# Editing an antibody Fv against Fumarase D

The target was Fumarase D from Enterobacterales.

Target sequence: MDYEAEAERRYQEMCRIVGDAVFVLTSERYETKRVAIADVLRTELAKGIEKWDEEQLQCMELAVRILEE

Starting Fv: VH: QVQLVQSGAEVKKPGASVKVSCKGSGYPFTFYFIHWVRQAPGQRLEWIGEILPLFNLTKYNQKFKGRVTLTVDISASTAYMELSSLRSEDTAVYYCARDKGTPGPVLDIWGQGTLVTVSS VL: DVVMTQSPLSLPVTPGEPASISCRSSQSLLSSNGYNYLNWYLQKPGQSPQLLIYGASNRASGVPDRFSGSGSGTDFTLKISRVEAEDVGVYYCMQSLEYPLTFGQGTKVEIK

Co-folded model of the target and the binder:
Amino acid sequence: MDYEAEAERRYQEMCRIVGDAVFVLTSERYETKRVAIADVLRTELAKGIEKWDEEQLQCMELAVRILEE
Amino acid sequence: QVQLVQSGAEVKKPGASVKVSCKGSGYPFTFYFIHWVRQAPGQRLEWIGEILPLFNLTKYNQKFKGRVTLTVDISASTAYMELSSLRSEDTAVYYCARDKGTPGPVLDIWGQGTLVTVSS
Amino acid sequence: DVVMTQSPLSLPVTPGEPASISCRSSQSLLSSNGYNYLNWYLQKPGQSPQLLIYGASNRASGVPDRFSGSGSGTDFTLKISRVEAEDVGVYYCMQSLEYPLTFGQGTKVEIK
Repeated sequence: MDYEAEAERRYQEMCRIVGDAVFVLTSERYETKRVAIADVLRTELAKGIEKWDEEQLQCMELAVRILEE
Repeated sequence: QVQLVQSGAEVKKPGASVKVSCKGSGYPFTFYFIHWVRQAPGQRLEWIGEILPLFNLTKYNQKFKGRVTLTVDISASTAYMELSSLRSEDTAVYYCARDKGTPGPVLDIWGQGTLVTVSS
Repeated sequence: DVVMTQSPLSLPVTPGEPASISCRSSQSLLSSNGYNYLNWYLQKPGQSPQLLIYGASNRASGVPDRFSGSGSGTDFTLKISRVEAEDVGVYYCMQSLEYPLTFGQGTKVEIK
């Protein structure tokens, strides 16, 4: 298994998820601050496996931990 | 398949430093936090810190007051924990563990442990 | 730091009988989204810890269904419905809500 390629693919998925959160904030006319982006992601995390697969949930959790650093 | 393999046991004198390695395999190494946890004889498990290889992000248990340094070598898929100014109470088994991260830290894969003995 | 307190600290059991381990935290581990940041680990003799339960009640991959977790907020329970010889070891709860991550004292389960 090519784990470098897998890490890059998952990194790009995480970036897409963060980008979507930024556009949610923009459409609702909120400032795009780290805390606000993390809050959008925490709301999606709470929907769990009913909405997101395990990899997506891992990407969201990782993004939250990075943003809240 | 997913594995964390640690370096071998160490015997050190007080005041010295020790560096324990933890090689990850079977998963995309850079994308998961690695935590370090120790267990002194007859004591509970004690969290030392965490590192995310992707951004070299670290967080430390303040109890160690700058005596611990966590690093990674991404090309070797290896995490390191260095503990300096060793004392006899640092005698413990040191573990690395992978964090599945959903939600919060969840340590789903553990290394085999490294015994560090500090004696005069 | 969040203090984690386990009881009992020693639990001799007869094979085939149930066992119950309590874990209490010094503050609530329940987040606003309904998740409890409480994990359970088993350390078998001579081995490293292994994950049993995360989020108070979710069994980790490969963990037999005789293990179950319950509780919320500050009070949590791990149950083994029928103890087997391979279940001996020290059981730890861990909170992952706040840094530093903290563990309970451990509960030593052994065959009597």

All structures and outcomes here were predicted by computer, not measured in an experiment.

## CDR-H1 and its neighbouring loops

Round 1 changed the starting design, the first reference, with Y27G in the heavy chain (HC) and Y99F in the light chain (LC), each numbered sequentially. HC Y27 had grazed target Y3, and LC Y99 had hydrogen-bonded to target R65. The pair was predicted to be strongly damaging. No reliable binding pose emerged, so any explanation is tentative: glycine may have loosened CDR-H1, and phenylalanine lacks tyrosine's hydrogen-bonding hydroxyl.

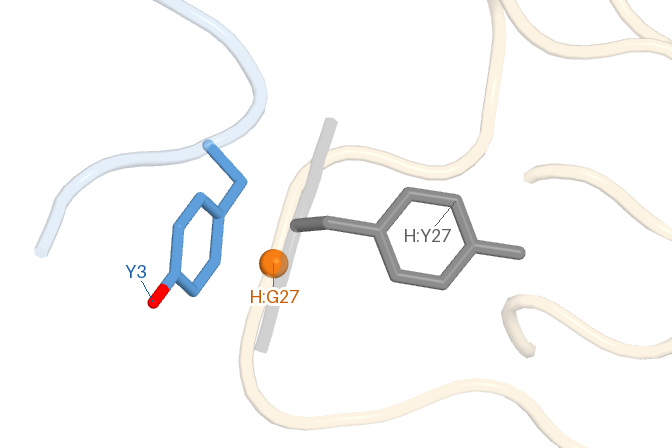
HC Y27G is overlaid on the earlier pose beside target Y3, with the old side chain gray, the new residue orange and the target blue. Each close-up shows one of several predicted models, with close polar atoms joined by dashes; a bond that most other predictions lack is treated as absent in the text.

Round 2 tried HC F33E, replacing a ring that lay against target L62 and R65. This was expected to hurt. The Fv could not be placed confidently. Glutamate can pair with arginine, but probably made a poor neighbour for the leucine.

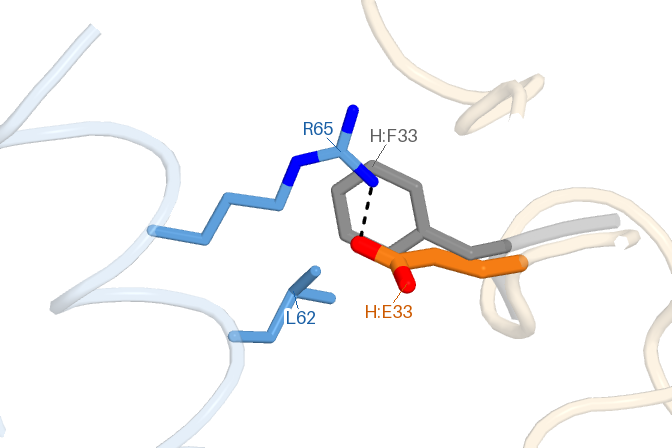
HC F33E is shown with target L62 and R65.

Round 3 combined HC F33I with HC L52N in CDR-H2. Both original residues had touched target L62, with HC F33 also reaching target R65 and HC L52 target I66. The prediction was severe damage. The pose was uncertain, but a smaller side chain and a polar one plausibly weakened the hydrophobic cover over this helix.

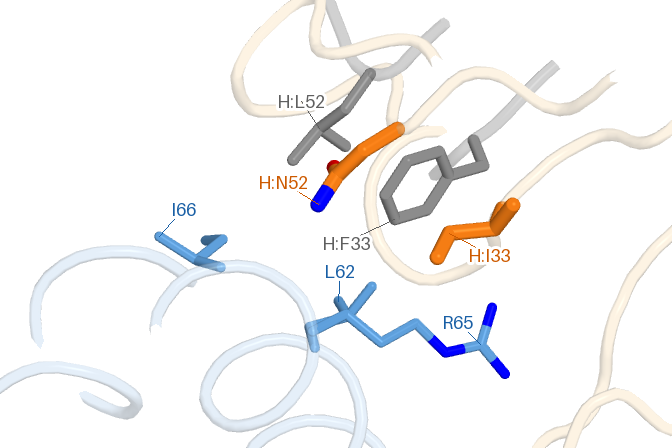
HC F33I and L52N are shown with target L62, R65 and I66.

In round 4, HC F33S alone removed the ring from target L62 and R65. It was predicted to be damaging, and no dependable pose resulted. Since serine is neutral, losing the ring seemed a better general explanation than adding charge.

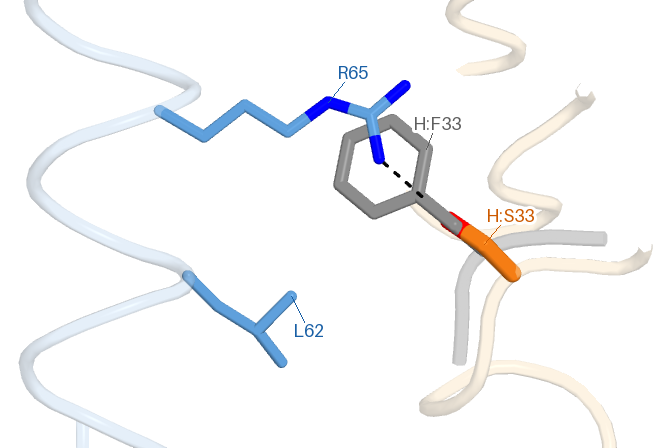
HC F33S appears beside target L62 and R65.

Round 5 paired HC F33Q, at the same contact, with LC Y37R, whose tyrosine had no steady target partner. Together they were expected to hurt. HC Q33 hydrogen-bonded to target R65, and LC R37 formed a salt bridge with target E61. However, HC position 33 no longer covered target L62, and HC D99 lost its salt bridge to target R65. The new polar contacts apparently could not repay those losses.

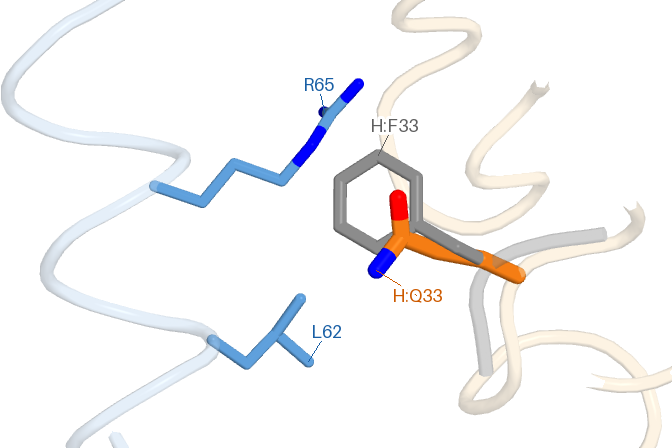
HC F33Q is drawn with target L62 and R65.

Round 6 tested HC Y27S, where the tyrosine had only brushed target Y3. The edit was predicted to be highly damaging and left no trustworthy pose. So faint a contact did not explain this; the ring may instead have supported the shape of CDR-H1, which would also fit round 1.

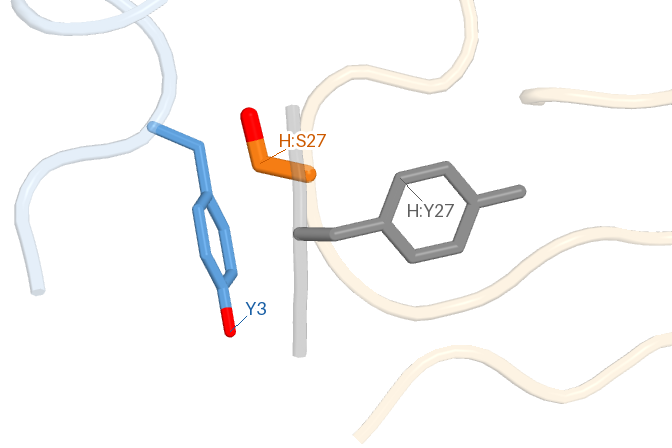
HC Y27S is shown near target Y3.

## CDR-H3 and the surroundings of target Q58 and R65

Round 7 introduced HC Y32F and G101T. The tyrosine had hydrogen-bonded to target R10, while the CDR-H3 glycine had scarcely reached target E61 and R65. The combination was predicted to be advantageous and became the reference. HC T101 hydrogen-bonded to target Q58 and nestled against target Q58, E61 and L62, while HC F32 gave up the bond to target R10. Threonine plausibly filled unused space, although neither edit was tested alone.

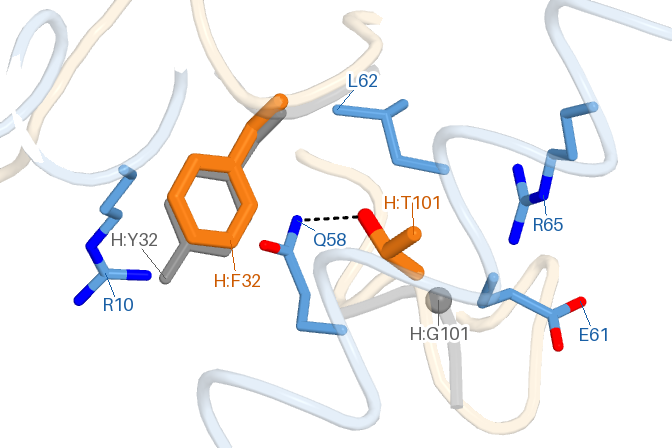
HC G101T and Y32F are shown among target R10, Q58, E61, L62 and R65.

Round 8 made HC H35F and LC S31D, at positions without lasting target contact. These were expected to help, and both were carried forward. Neither new side chain settled against the target, but the backbones of HC T102 and G104 gained hydrogen bonds to target R65. One or both edits may have repositioned CDR-H3 indirectly.

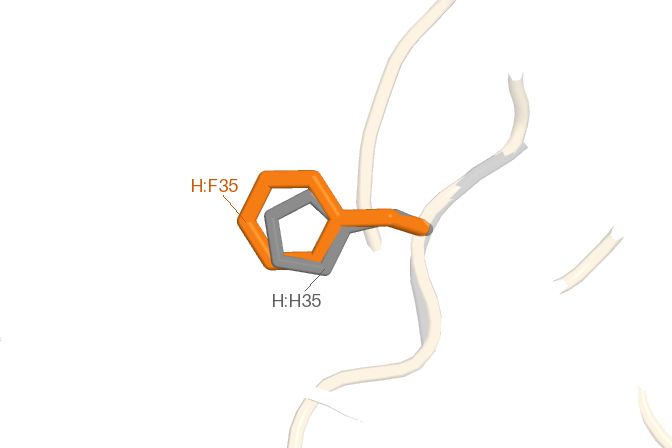
HC H35F is shown, with no target residue close enough to draw.

## CDR-H2 and CDR-H3

In round 9, HC K59Y replaced a lysine that formed a salt bridge with target E69. The change was predicted to be damaging. Tyrosine still rested against that glutamate, but packing presumably did not make up for the lost charge pairing.

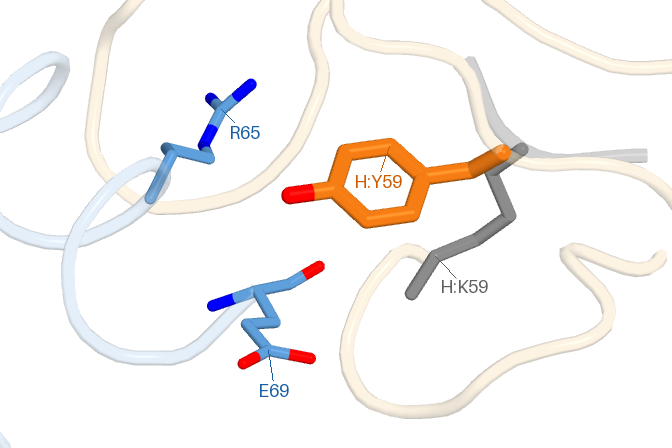
HC K59Y appears with target R65 and E69.

Round 10 brought HC L54Y and P105D. The leucine had leaned on target Y11, and the proline had skimmed target R65. The pair was expected to hurt badly. HC D105 gained a salt bridge to target R65, but HC Y54 hardly met target Y11, and HC F31 lost its contacts with target Q58 and C59. Extra bulk in CDR-H2, a less constrained CDR-H3, or both may have shifted the fit.

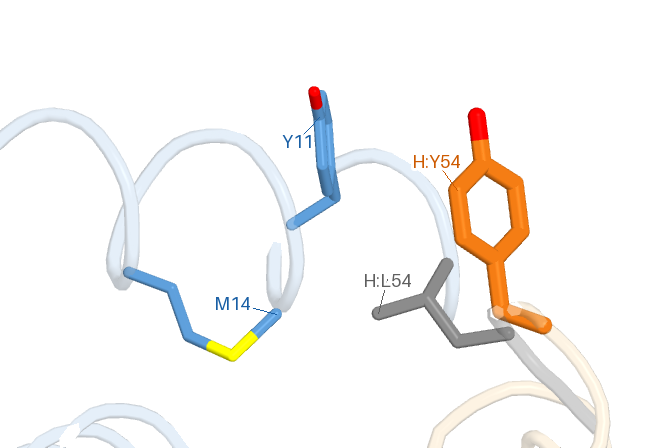
HC L54Y is drawn beside target Y11 and M14.

Round 11 tried HC T102V, at a residue whose backbone hydrogen-bonded to target R65. It was predicted to be advantageous and joined the reference. Valine kept the same bond, so the contacts offered no explanation. Swapping a hydroxyl for a methyl may have suited the loop's local packing.

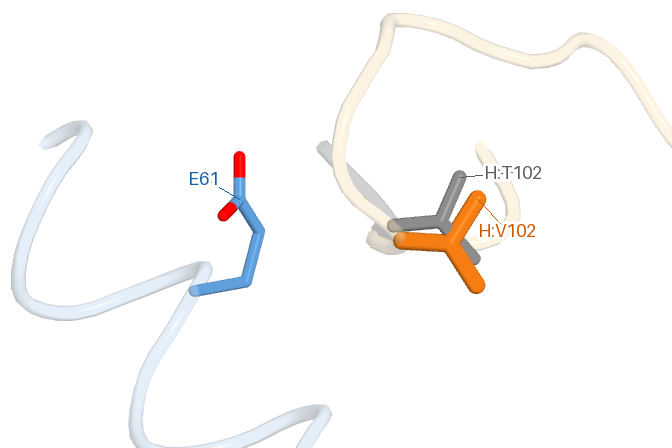
HC T102V is shown near target E61.

## The HC loops across both target helices

Round 12 combined HC P28S and P105T. HC P28 had sat against target E6, A7 and R10, whereas HC P105 had only grazed target R65. This was predicted to be strongly damaging. Serine made only faint contacts, threonine made no steady ones, and HC F31 again lost target Q58 and C59. Either proline may have helped hold its loop in shape.

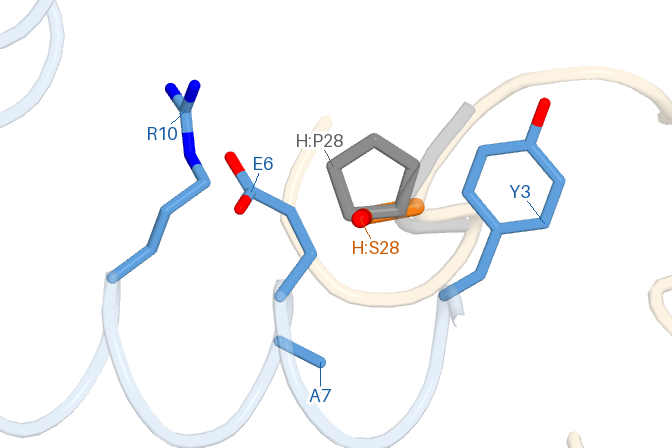
HC P28S is shown with target Y3, E6, A7 and R10.

Round 13 made HC F33D and F55V, replacing rings that covered target L62 and R65, and target Y11 and I66, respectively. The edits were expected to hurt greatly. HC D33 formed a salt bridge with target R65 but left target L62, while HC V55 kept only target I66. As in round 5, a polar gain seemed insufficient to offset lost packing.

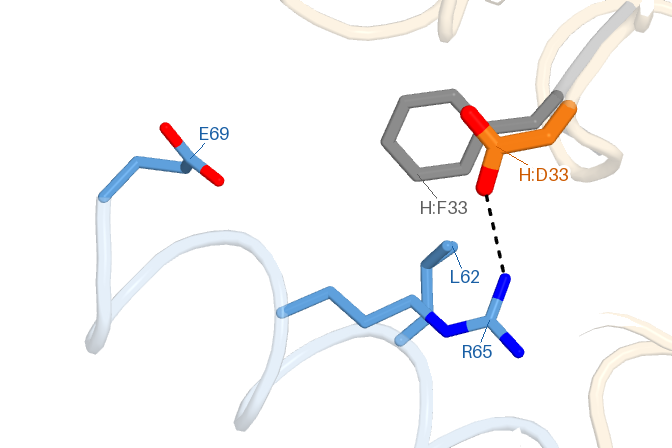
HC F33D appears with target L62, R65 and E69.

Round 14 paired HC F31E with HC K59R. The phenylalanine had spanned target R10, Y11 and M14 on one helix and target Q58, C59 and L62 on the other; the lysine by now barely reached target E69. Severe damage was predicted. HC E31 touched target A7 and formed a salt bridge with target R10, but no longer linked the helices. HC R59 remained marginal, making the lost ring the likelier cause, though it was not tested separately.

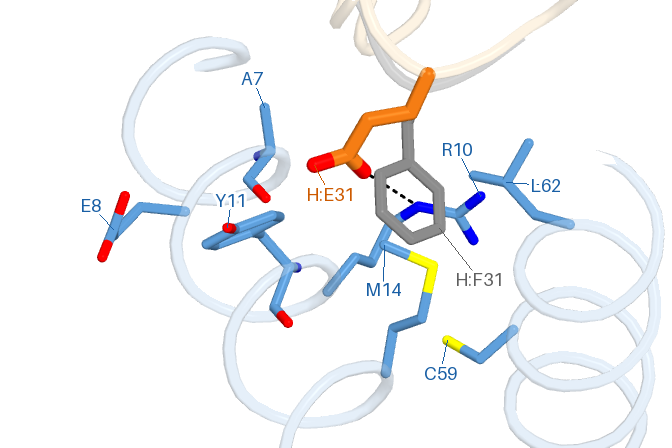
HC F31E is drawn among target residues including A7, R10, Y11, M14, C59 and L62.

In round 15, HC P103G removed a proline that lightly touched target E61. It was predicted to be tolerated, with no clear change, and the reference kept its proline. The backbone hydrogen bond to target R65 passed from HC V102 to HC T101, and the valine met target L57 and Q58. The loop apparently could rearrange at little cost.

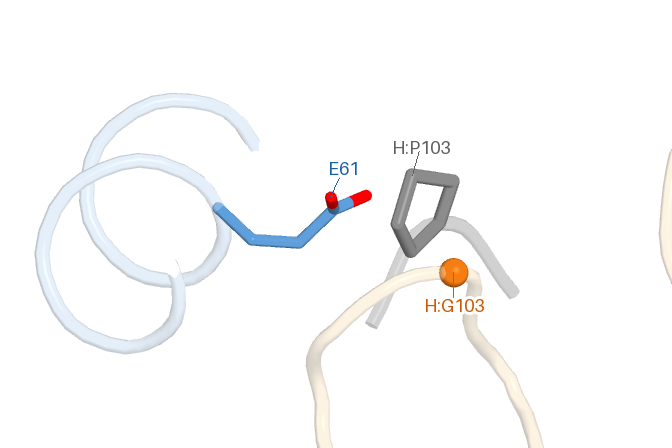
HC P103G is shown beside target E61.

Round 16 tried HC P28F and V102L. The proline had contacted target E6, A7 and R10, and the valine's backbone had bonded to target R65. The pair was expected to hurt severely. HC F28 retained only target R10, while HC L102 traded the hydrogen bond for packing against target E61, V64 and R65. HC F33 also lost target L62, suggesting that the added bulk displaced the central contacts.

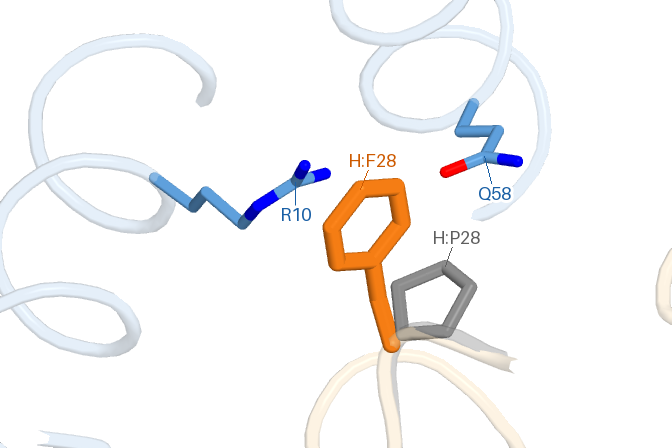
HC P28F is shown with target R10 and Q58, with the old binder overlaid on the new pose.

## The whole interface

The best design carried HC Y32F, H35F, G101T and T102V plus LC S31D. Together these were predicted to be strongly advantageous over the start, with moderate confidence in the modelled interface.

Final Fv: VH: QVQLVQSGAEVKKPGASVKVSCKGSGYPFTFFFIFWVRQAPGQRLEWIGEILPLFNLTKYNQKFKGRVTLTVDISASTAYMELSSLRSEDTAVYYCARDKTVPGPVLDIWGQGTLVTVSS VL: DVVMTQSPLSLPVTPGEPASISCRSSQSLLDSNGYNYLNWYLQKPGQSPQLLIYGASNRASGVPDRFSGSGSGTDFTLKISRVEAEDVGVYYCMQSLEYPLTFGQGTKVEIK

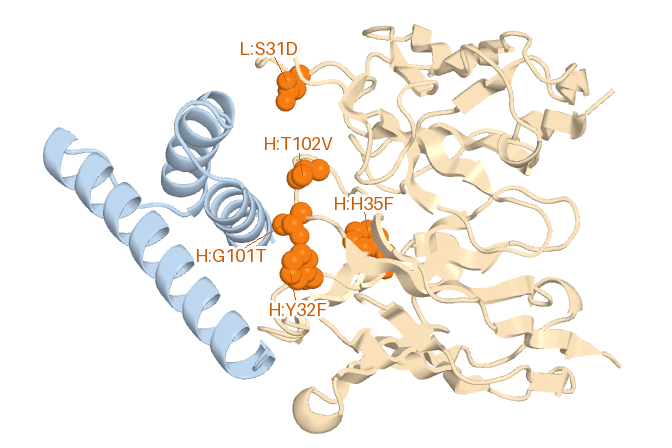
The final complex shows the target in pale blue, the binder in pale orange and the changed side chains as orange spheres.

The predictions favored a hydrophobic surface across both target helices: HC F31 bridging them, HC F33 and L52 over target L62, HC L54 and F55 at target Y11, and compact HC P28 near target A7. Around it, they favored a small polar side chain at HC 101 for target Q58, and acidic HC D99 plus the CDR-H3 backbone for target R65. Single edits supported valine over threonine at HC 102, lysine over tyrosine at HC 59, and keeping HC Y27 despite its slight contact.

They disfavored trading the central rings for polar or charged residues, even when a salt bridge resulted. Variants that enlarged HC 28, 54 or 102, or replaced HC P105, also fared poorly, although those warnings came only from paired edits.